Mutational analysis of an antibody Fv designed against a HigA-family antitoxin

The binder covered a largely helical surface, together with adjoining loops, of a bacterial addiction module antidote protein of the HigA family. This surface presented aromatic and aliphatic side chains interspersed with prolines and glutamates.

Target sequence: MREVPYPHPGEILLEEYLKPLGLTQYRLAKAIGVPAPRIGEIVAERRSITADTGLRLSRFFGQSPEFWTGLQASYDREMTRDLMADTLAAIVPWSELSKVTPAAKAAAPRAATSGKRSSRS

Starting Fv sequence: VH: EVQLVESGGGLVQPGGSLRLSCAASGFTVRDSYMNWVRQAPGKGLEWVSWIMYGYDISYYADSVKGRFTISRDNAKNSLSLQMNSLRDEDTAVYYCARRDSKSSENGMDVWGQGTTVTVSS VL: DIQMTQSPSSVSASVGDRVTITCRASQGINKLLAWYQQKPGKAPKFLIYAASNLASGVPSRFSGSGSGTDFTLTISSLQPEDFATYYCLQYLLNHYTFGGGTKVEIK

A model of the two together, with the target as the first chain:
Amino acid sequence: MREVPYPHPGEILLEEYLKPLGLTQYRLAKAIGVPAPRIGEIVAERRSITADTGLRLSRFFGQSPEFWTGLQASYDREMTRDLMADTLAAIVPWSELSKVTPAAKAAAPRAATSGKRSSRS
Amino acid sequence: EVQLVESGGGLVQPGGSLRLSCAASGFTVRDSYMNWVRQAPGKGLEWVSWIMYGYDISYYADSVKGRFTISRDNAKNSLSLQMNSLRDEDTAVYYCARRDSKSSENGMDVWGQGTTVTVSS
Amino acid sequence: DIQMTQSPSSVSASVGDRVTITCRASQGINKLLAWYQQKPGKAPKFLIYAASNLASGVPSRFSGSGSGTDFTLTISSLQPEDFATYYCLQYLLNHYTFGGGTKVEIK
């Protein structure tokens, strides 16, 4: 059982950047050229960090361009994984599906086709 | 109750590798900032590395960057330090320490008893 | 990197004395400074965080003060169990730095 909620990027922004630096949400928004309500919504965990905002934050704090968007992507993945655990468990990995014996052919054997290989497994 | 127990110290030749472990009980490692701190014989404390709660984002002292890798194993509730390209100056007692994630103002409040690494030819 | 200059490197004192230890940061760290006590062969013990907040179970004779670059640990009336080495730690953002330590010895 998770004792502490998986941290939203807004929590990281508030607790690990704004508070330690003594930087208000208003002053941050002004410094990176975004509306103050946007920072407030991110900190309140009601708004995702987009590429636009993430790049502005990374420039301001001196981080790699993907730092904030990477945090957001990780958060979204982990939250979605929790919500759809049963759905994911029902998906048979290709490695297991490809082991199906000829007896399973009566149920509709699968054959590889040409095309993009990234969309199905 | 909250405890940290380090292991994996030993004698190693310069240029060698060693992996330290830190087993945590009474709290979840993923939900905290986890640190390695070392102390060379007769010397002061030196911070080595920490890893961010919830994420695989880590920072290193310049003296170990590129040679040491901090990681956690959430399934085992443990912290690790992979040490490569070891040098004589890496000889120290290595401590594992927790910083509570509830506030950026919290310090490292829980420490293990340390494990000794000796690098000598 | 933020350097921490801790002074004095050692102090000789008697039981009952007031002891003051200082740390100076090379740049502003707000109040993100902690104090630790260490006895020989033992792990550091958490004393103070955020410059002035006592950790749980720490006697009230310990106090911390400061903000910005200059910080002080004070032991108001030294007890026999207080003879140890004391370290400050700055923990602003990504890279932490310990001070060099202050050994408090019996006179």

Binder residues carry the prefix H: (heavy chain) or L: (light chain), and target residues have no prefix. Numbering is sequential along each chain and follows no antibody scheme. All structures and binding outcomes were computed predictions, with no affinity measurements behind them. Each round mutated the parent sequence, meaning the best design up to that point, and was compared with it.

Round 1. H:M52L + H:I57T + H:K102S was introduced into the starting design. In CDR-H2, H:M52 had rested on I12 and H:I57 on F67 and L71, while H:K102 in CDR-H3 had no steady partner. Predicted affinity increased greatly, and the variant became the parent sequence. H:L52 still met I12, H:T57 kept only F67, and H:S102 made no lasting contact. Elsewhere, H:Y53 switched its hydrogen bond from E11 to E16, H:R99 lost its salt bridge to E16, and H:D31 no longer lay near the like-charged E3. Better seating of CDR-H2 and reduced repulsion may have contributed, but no single mutation could be credited.

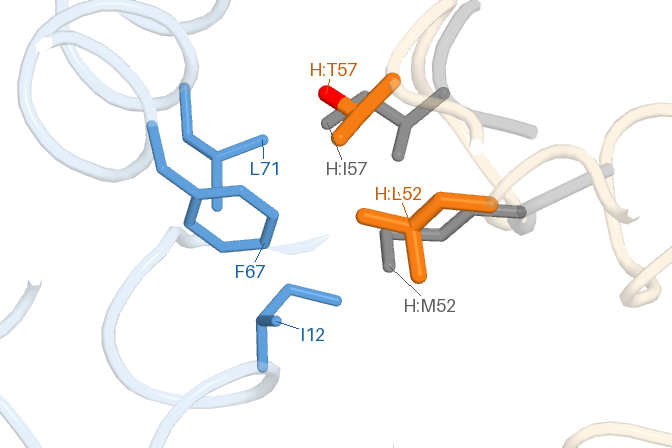
H:I57T and H:M52L with I12, F67 and L71, showing old side chains in gray, new ones in orange and target residues in blue. In every panel, a dashed line is a polar contact in that particular model; a bond that most other predictions lack is treated as absent in the text.

Round 2. H:Y59W enlarged a CDR-H2 aromatic residue that lay against F67. Predicted affinity was essentially unchanged, and the parent sequence was retained. The tryptophan also lay against F67, suggesting that either ring could serve, while H:Y53 traded its contacts with E16 for E11.

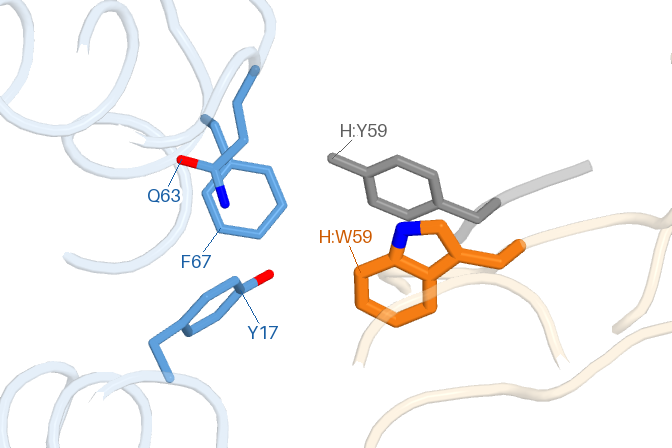
H:Y59W with Y17, Q63 and F67 of the target.

Round 3. H:T57S removed a methyl group from another CDR-H2 residue touching F67. The variant was predicted to bind about as tightly as the parent sequence and was not adopted. Serine maintained the contact, so the methyl group appeared dispensable.

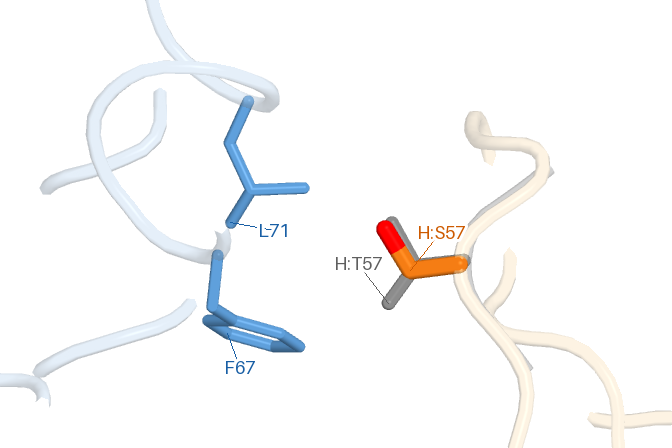
H:T57S beside target residues F67 and L71.

Round 4. H:Y53Q + H:Y59P + H:R99G altered CDR-H2 and CDR-H3. H:Y53 had covered P7, I12 and E16 and hydrogen-bonded to E16, H:Y59 had touched F67, and H:R99 had only grazed E16. Predicted affinity decreased sharply, and the mutations were discarded. No reliable binding geometry emerged. Removing two aromatic contacts or constraining the backbone with proline could each have been responsible.

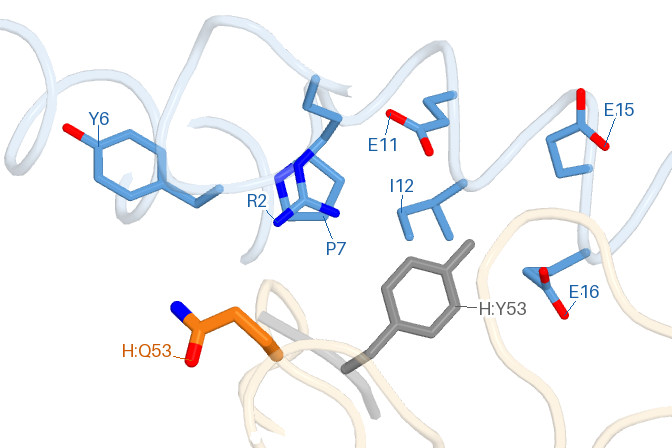
H:Y53Q superimposed on the parent pose, with R2, Y6, P7, E11, I12, E15 and E16.

Round 5. L:H95S replaced a CDR-L3 histidine that had no persistent contact with the target. This variant was predicted to bind more tightly and was carried forward. The serine had no steady partner either, but neighboring L:N94 gained a hydrogen bond to the F61 backbone, H:Y55 reached Y75, and H:T57 reached L71. The benefit was probably indirect, with the smaller residue allowing nearby loops to settle against the target.

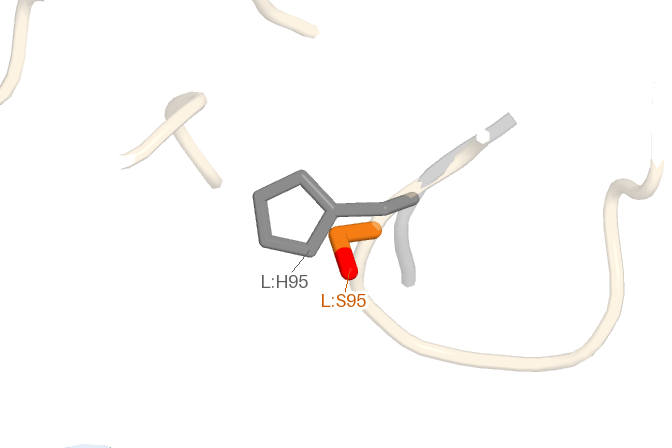
L:H95S, with no target residue near enough to be drawn.

Round 6. H:L52F + H:Y53K changed adjacent CDR-H2 residues. The leucine had contacted I12 and L71, and the tyrosine had spanned P7, I12 and its hydrogen-bond partner E16. A large decrease in predicted affinity left the parent sequence in place. The complex could not be modelled with confidence. Although lysine might have paired with a nearby glutamate, it lacked the flat packing face of tyrosine, and phenylalanine may have crowded the leucine site.

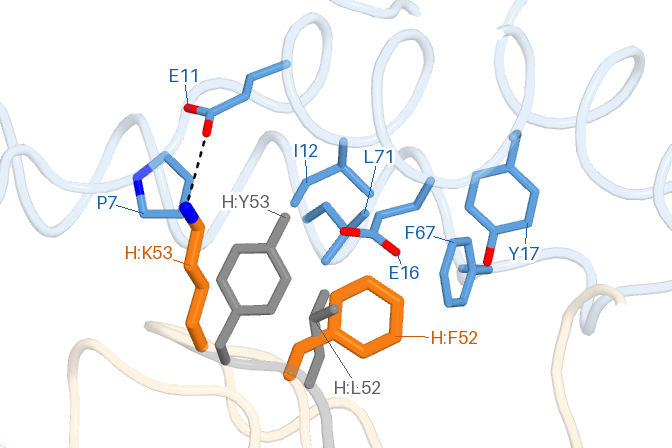
H:Y53K and H:L52F with P7, E11, I12, E16, Y17, F67 and L71.

Round 7. H:Y53W + H:Y55I + H:S104A replaced the same tyrosine over P7, I12 and E16 along with two other residues. H:Y55 had hydrogen-bonded to the P7 backbone and lain among P7, L71, S74 and Y75, and H:S104 in CDR-H3 had touched P20. The variant was predicted to bind more weakly and was set aside. H:W53 lay on R2, Y6 and P7, having left I12 and E16. H:I55 picked up Y6 and E78 but lost Y75 and the backbone bond, and H:A104 met E16. New contacts, including a restored salt bridge from H:R99 to E16, apparently did not make up for those the tyrosines had provided, although the three effects were not separated.

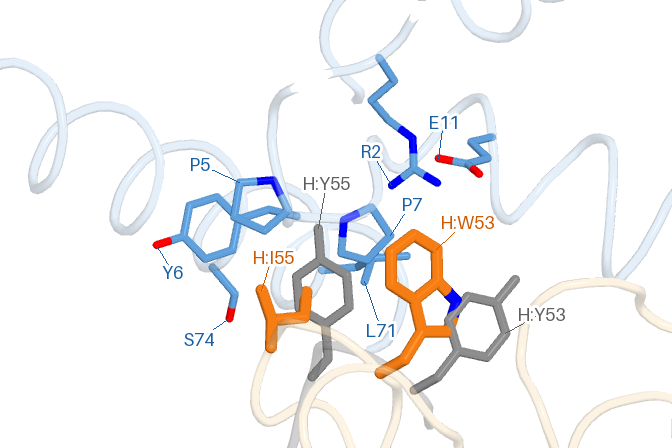
H:Y55I and H:Y53W with R2, P5, Y6, P7, E11, L71 and S74.

Round 8. H:T57Y placed a large ring where threonine had touched F67 and L71. Predicted affinity decreased, so threonine stayed. The tyrosine contacted only F67, while H:L52 lost I12 and L:N94 lost its hydrogen bond to Q63. The added bulk probably disturbed the fit of neighboring residues in both chains.

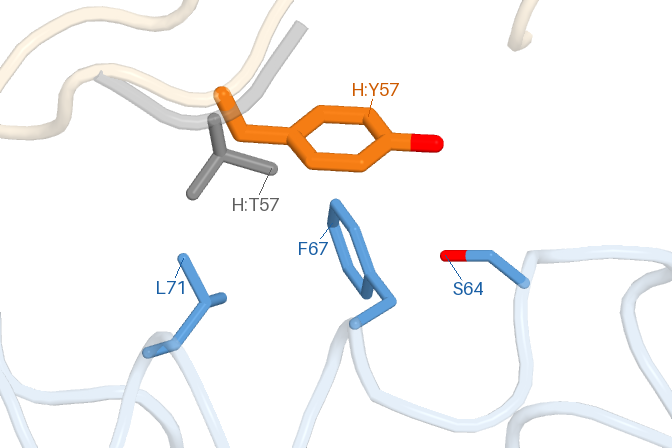
H:T57Y near target residues S64, F67 and L71.

Round 9. H:T57I + L:L93F restored the original isoleucine at the site facing F67 and L71, and enlarged a CDR-L3 leucine that rested on Y17 and L21. The pair was predicted to bind much more weakly and was dropped. H:I57 touched L71 but not F67, whereas L:F93 kept both partners and added F61. Either larger side chain may have hindered close approach despite offering more hydrophobic surface.

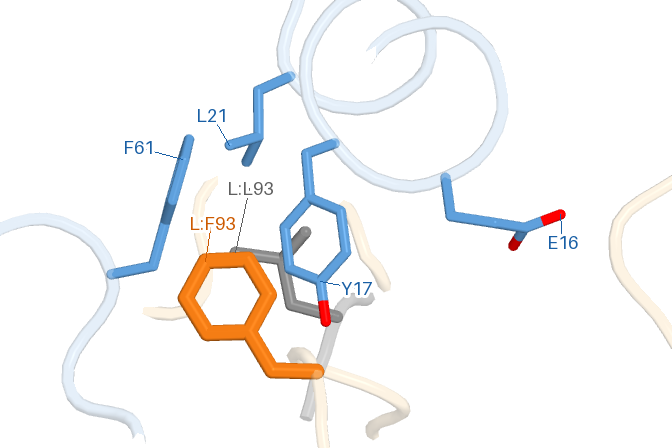
L:L93F with E16, Y17, L21 and F61 of the target.

Round 10. L:N94R replaced a CDR-L3 asparagine that hydrogen-bonded to Y17, Q63 and the backbone of F61. Predicted affinity decreased markedly, and the mutation was not kept. Arginine lost these partners and instead lay against G62, bonding to its backbone. The binder shifted on the target, and H:T57 left L71. The long, charged side chain presumably could not fit the polar site that the compact amide had occupied.

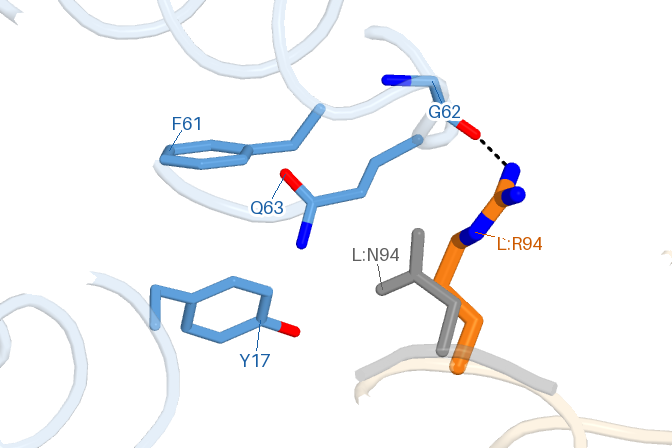
L:N94R with target residues Y17, F61, G62 and Q63.

Round 11. L:N94H exchanged the same asparagine, bonded to Y17, Q63 and F61, for histidine. No appreciable change in predicted affinity followed, and the parent sequence stood. Histidine hydrogen-bonded to Y17 and Q63 and packed against both, although the F61 backbone bond and the contact of H:T57 with L71 were lost. A fairly compact side chain bridging Y17 and Q63 thus seemed sufficient.

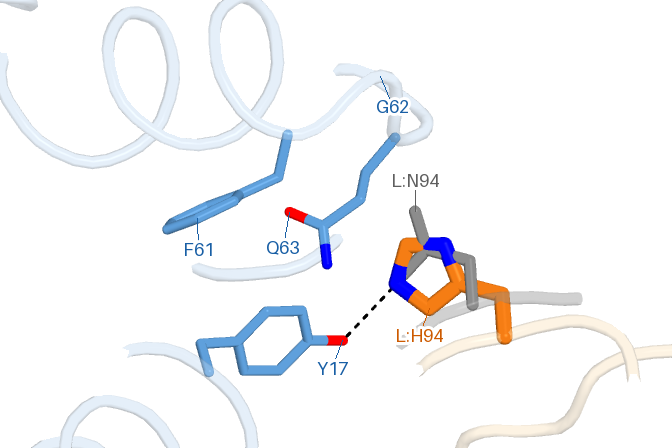
L:N94H among Y17, F61, G62 and Q63.

Round 12. L:N30L + L:L93V combined mutations in CDR-L1 and CDR-L3. L:N30 had hydrogen-bonded to the P20 backbone, and L:L93 had contacted Y17 and L21. The variant was predicted to bind far more weakly and was rejected. Its placement on the target was too uncertain to assign contacts. A leucine side chain could not have supplied the bond to P20, a plausible cause, but this round alone did not distinguish the two mutations.

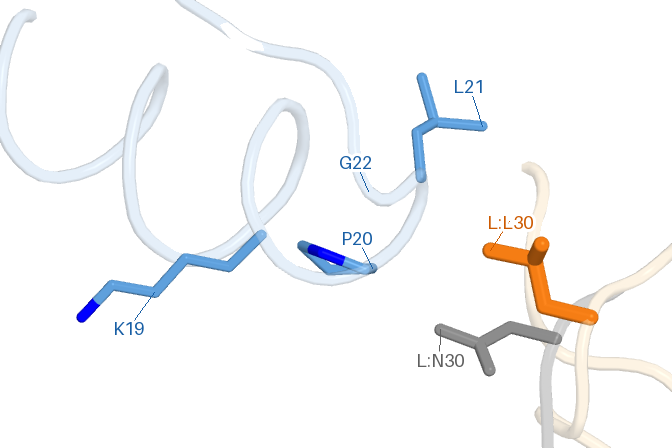
L:N30L overlaid on the parent pose, with K19, P20, L21 and G22.

Round 13. H:W50L shrank a CDR-H2 residue whose indole ring lay against F67. Predicted affinity decreased steeply, and tryptophan was retained. Leucine made no steady target contact. H:Y53 also moved from E16 to E11 and H:Y55 lost Y75, while H:S104 and L:N94 gained contacts with E15 and E16, respectively. The indole probably both covered F67 and supported the arrangement of the loop.

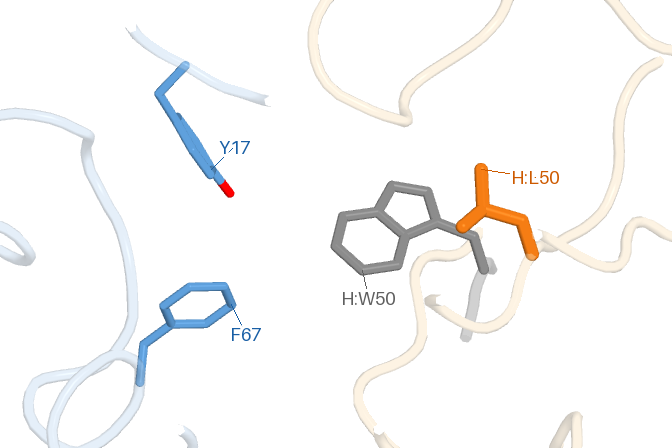
H:W50L beside Y17 and F67 of the target.

Round 14. H:Y53L + L:L93V + L:N94L altered the tyrosine over P7, I12 and E16, the leucine on Y17 and L21, and the asparagine bonded to Y17, Q63 and F61. Predicted affinity decreased greatly, and none of the mutations was taken forward. Modelling gave no dependable complex. The two new leucines lacked hydrogen-bonding side chains, so polar anchors were likely removed from both chains at once.

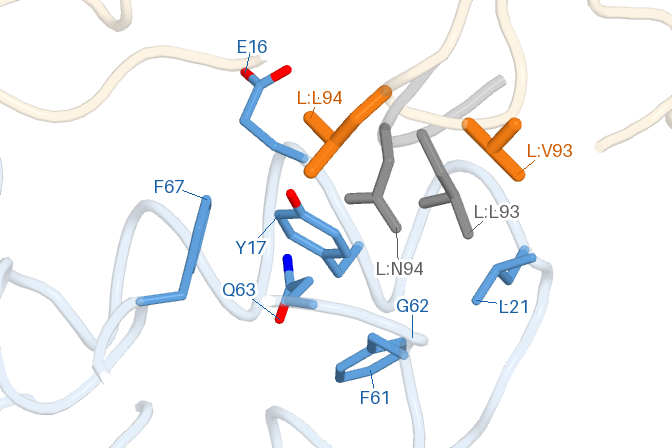
L:N94L and L:L93V placed on the parent pose, with E16, Y17, L21, F61, G62, Q63 and F67.

Round 15. H:G54Y + H:D56P changed two CDR-H2 residues, a glycine that only brushed P7 and an aspartate with no steady partner. Predicted affinity increased, and both mutations entered the parent sequence. H:Y54 spread across P5, Y6 and P7, H:P56 made marginal contact with S74, and H:T57 lost L71. Aromatic rings pack well against prolines, which may explain the gain, although H:P56 could also have helped by stiffening the loop or removing a negative charge.

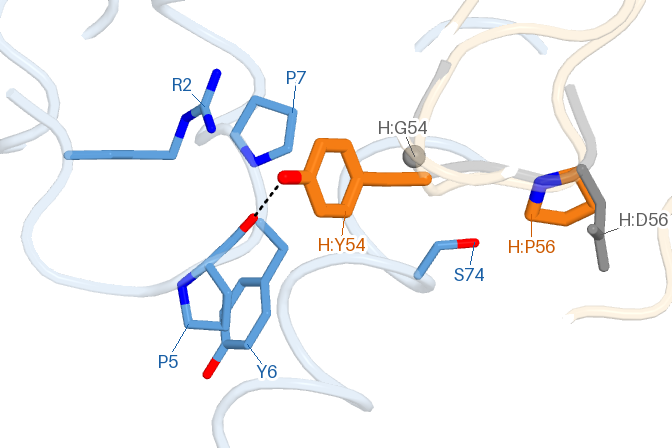
H:G54Y and H:D56P with R2, P5, Y6, P7 and S74.

Round 16. L:L93V, on its own, shortened the CDR-L3 side chain resting on Y17 and L21. The variant was predicted to bind more tightly and was adopted. Valine kept both partners, L:L32 gained contact with P20, and H:Y59 left F67. The smaller residue may have let the light chain sit closer. This result suggested that the losses in rounds 12 and 14 arose from the accompanying mutations, although the parent sequence had since changed.

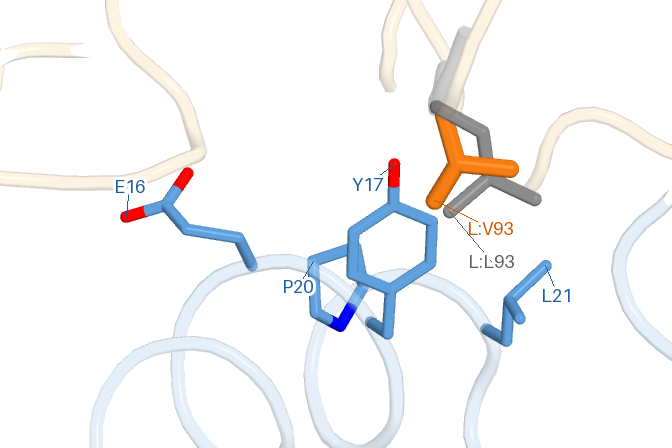
L:L93V with target residues E16, Y17, P20 and L21.

The best design overall was that of round 16, carrying H:M52L + H:G54Y + H:D56P + H:I57T + H:K102S + L:L93V + L:H95S. It was predicted to bind much more tightly than the starting Fv, and its interface was modelled with confidence.

Final Fv sequence: VH: EVQLVESGGGLVQPGGSLRLSCAASGFTVRDSYMNWVRQAPGKGLEWVSWILYYYPTSYYADSVKGRFTISRDNAKNSLSLQMNSLRDEDTAVYYCARRDSSSSENGMDVWGQGTTVTVSS VL: DIQMTQSPSSVSASVGDRVTITCRASQGINKLLAWYQQKPGKAPKFLIYAASNLASGVPSRFSGSGSGTDFTLTISSLQPEDFATYYCLQYLVNSYTFGGGTKVEIK

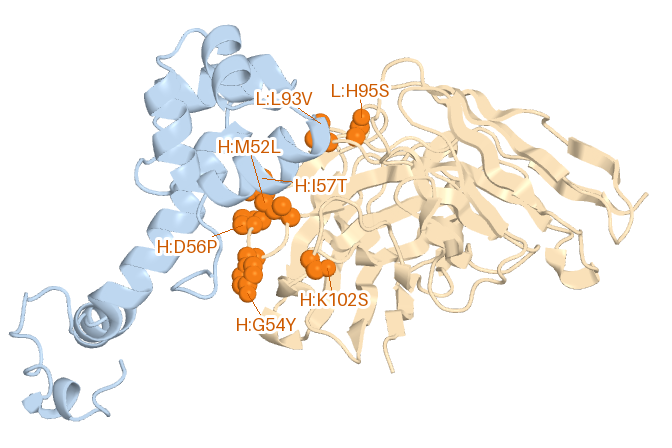
The whole final complex, with the target in pale blue, the binder in pale orange and side chains that differ from the start as orange spheres.

Taken together, the predictions favored an aromatic-rich CDR-H2 over the target's N-terminal loop and the hydrophobic patch of I12, F67 and L71. H:W50 covered F67, where leucine was a poor substitute, and H:L52 met I12. H:Y53, H:Y54 and H:Y55 combined ring packing with hydrogen bonds to E16, the P5 backbone and the P7 backbone, respectively, although positions H:52 to H:55 were only ever mutated in combinations. Position H:57 favored a small residue, threonine or serine, against F67, and H:59 accepted tyrosine or tryptophan. H:Y33 bonded to E16 and H:R30 paired with E78, but neither was varied.

In the light chain, the predictions favored a compact hydrophobic residue at L:93 against Y17 and L21, asparagine or histidine at L:94 to bridge Y17 and Q63, serine over histidine at L:95, and probably a hydrogen-bond donor at L:30 for the P20 backbone. They argued against extra bulk at H:57 and possibly L:93, against arginine at L:94, and against exchanging hydrogen-bonding interface residues for purely aliphatic ones.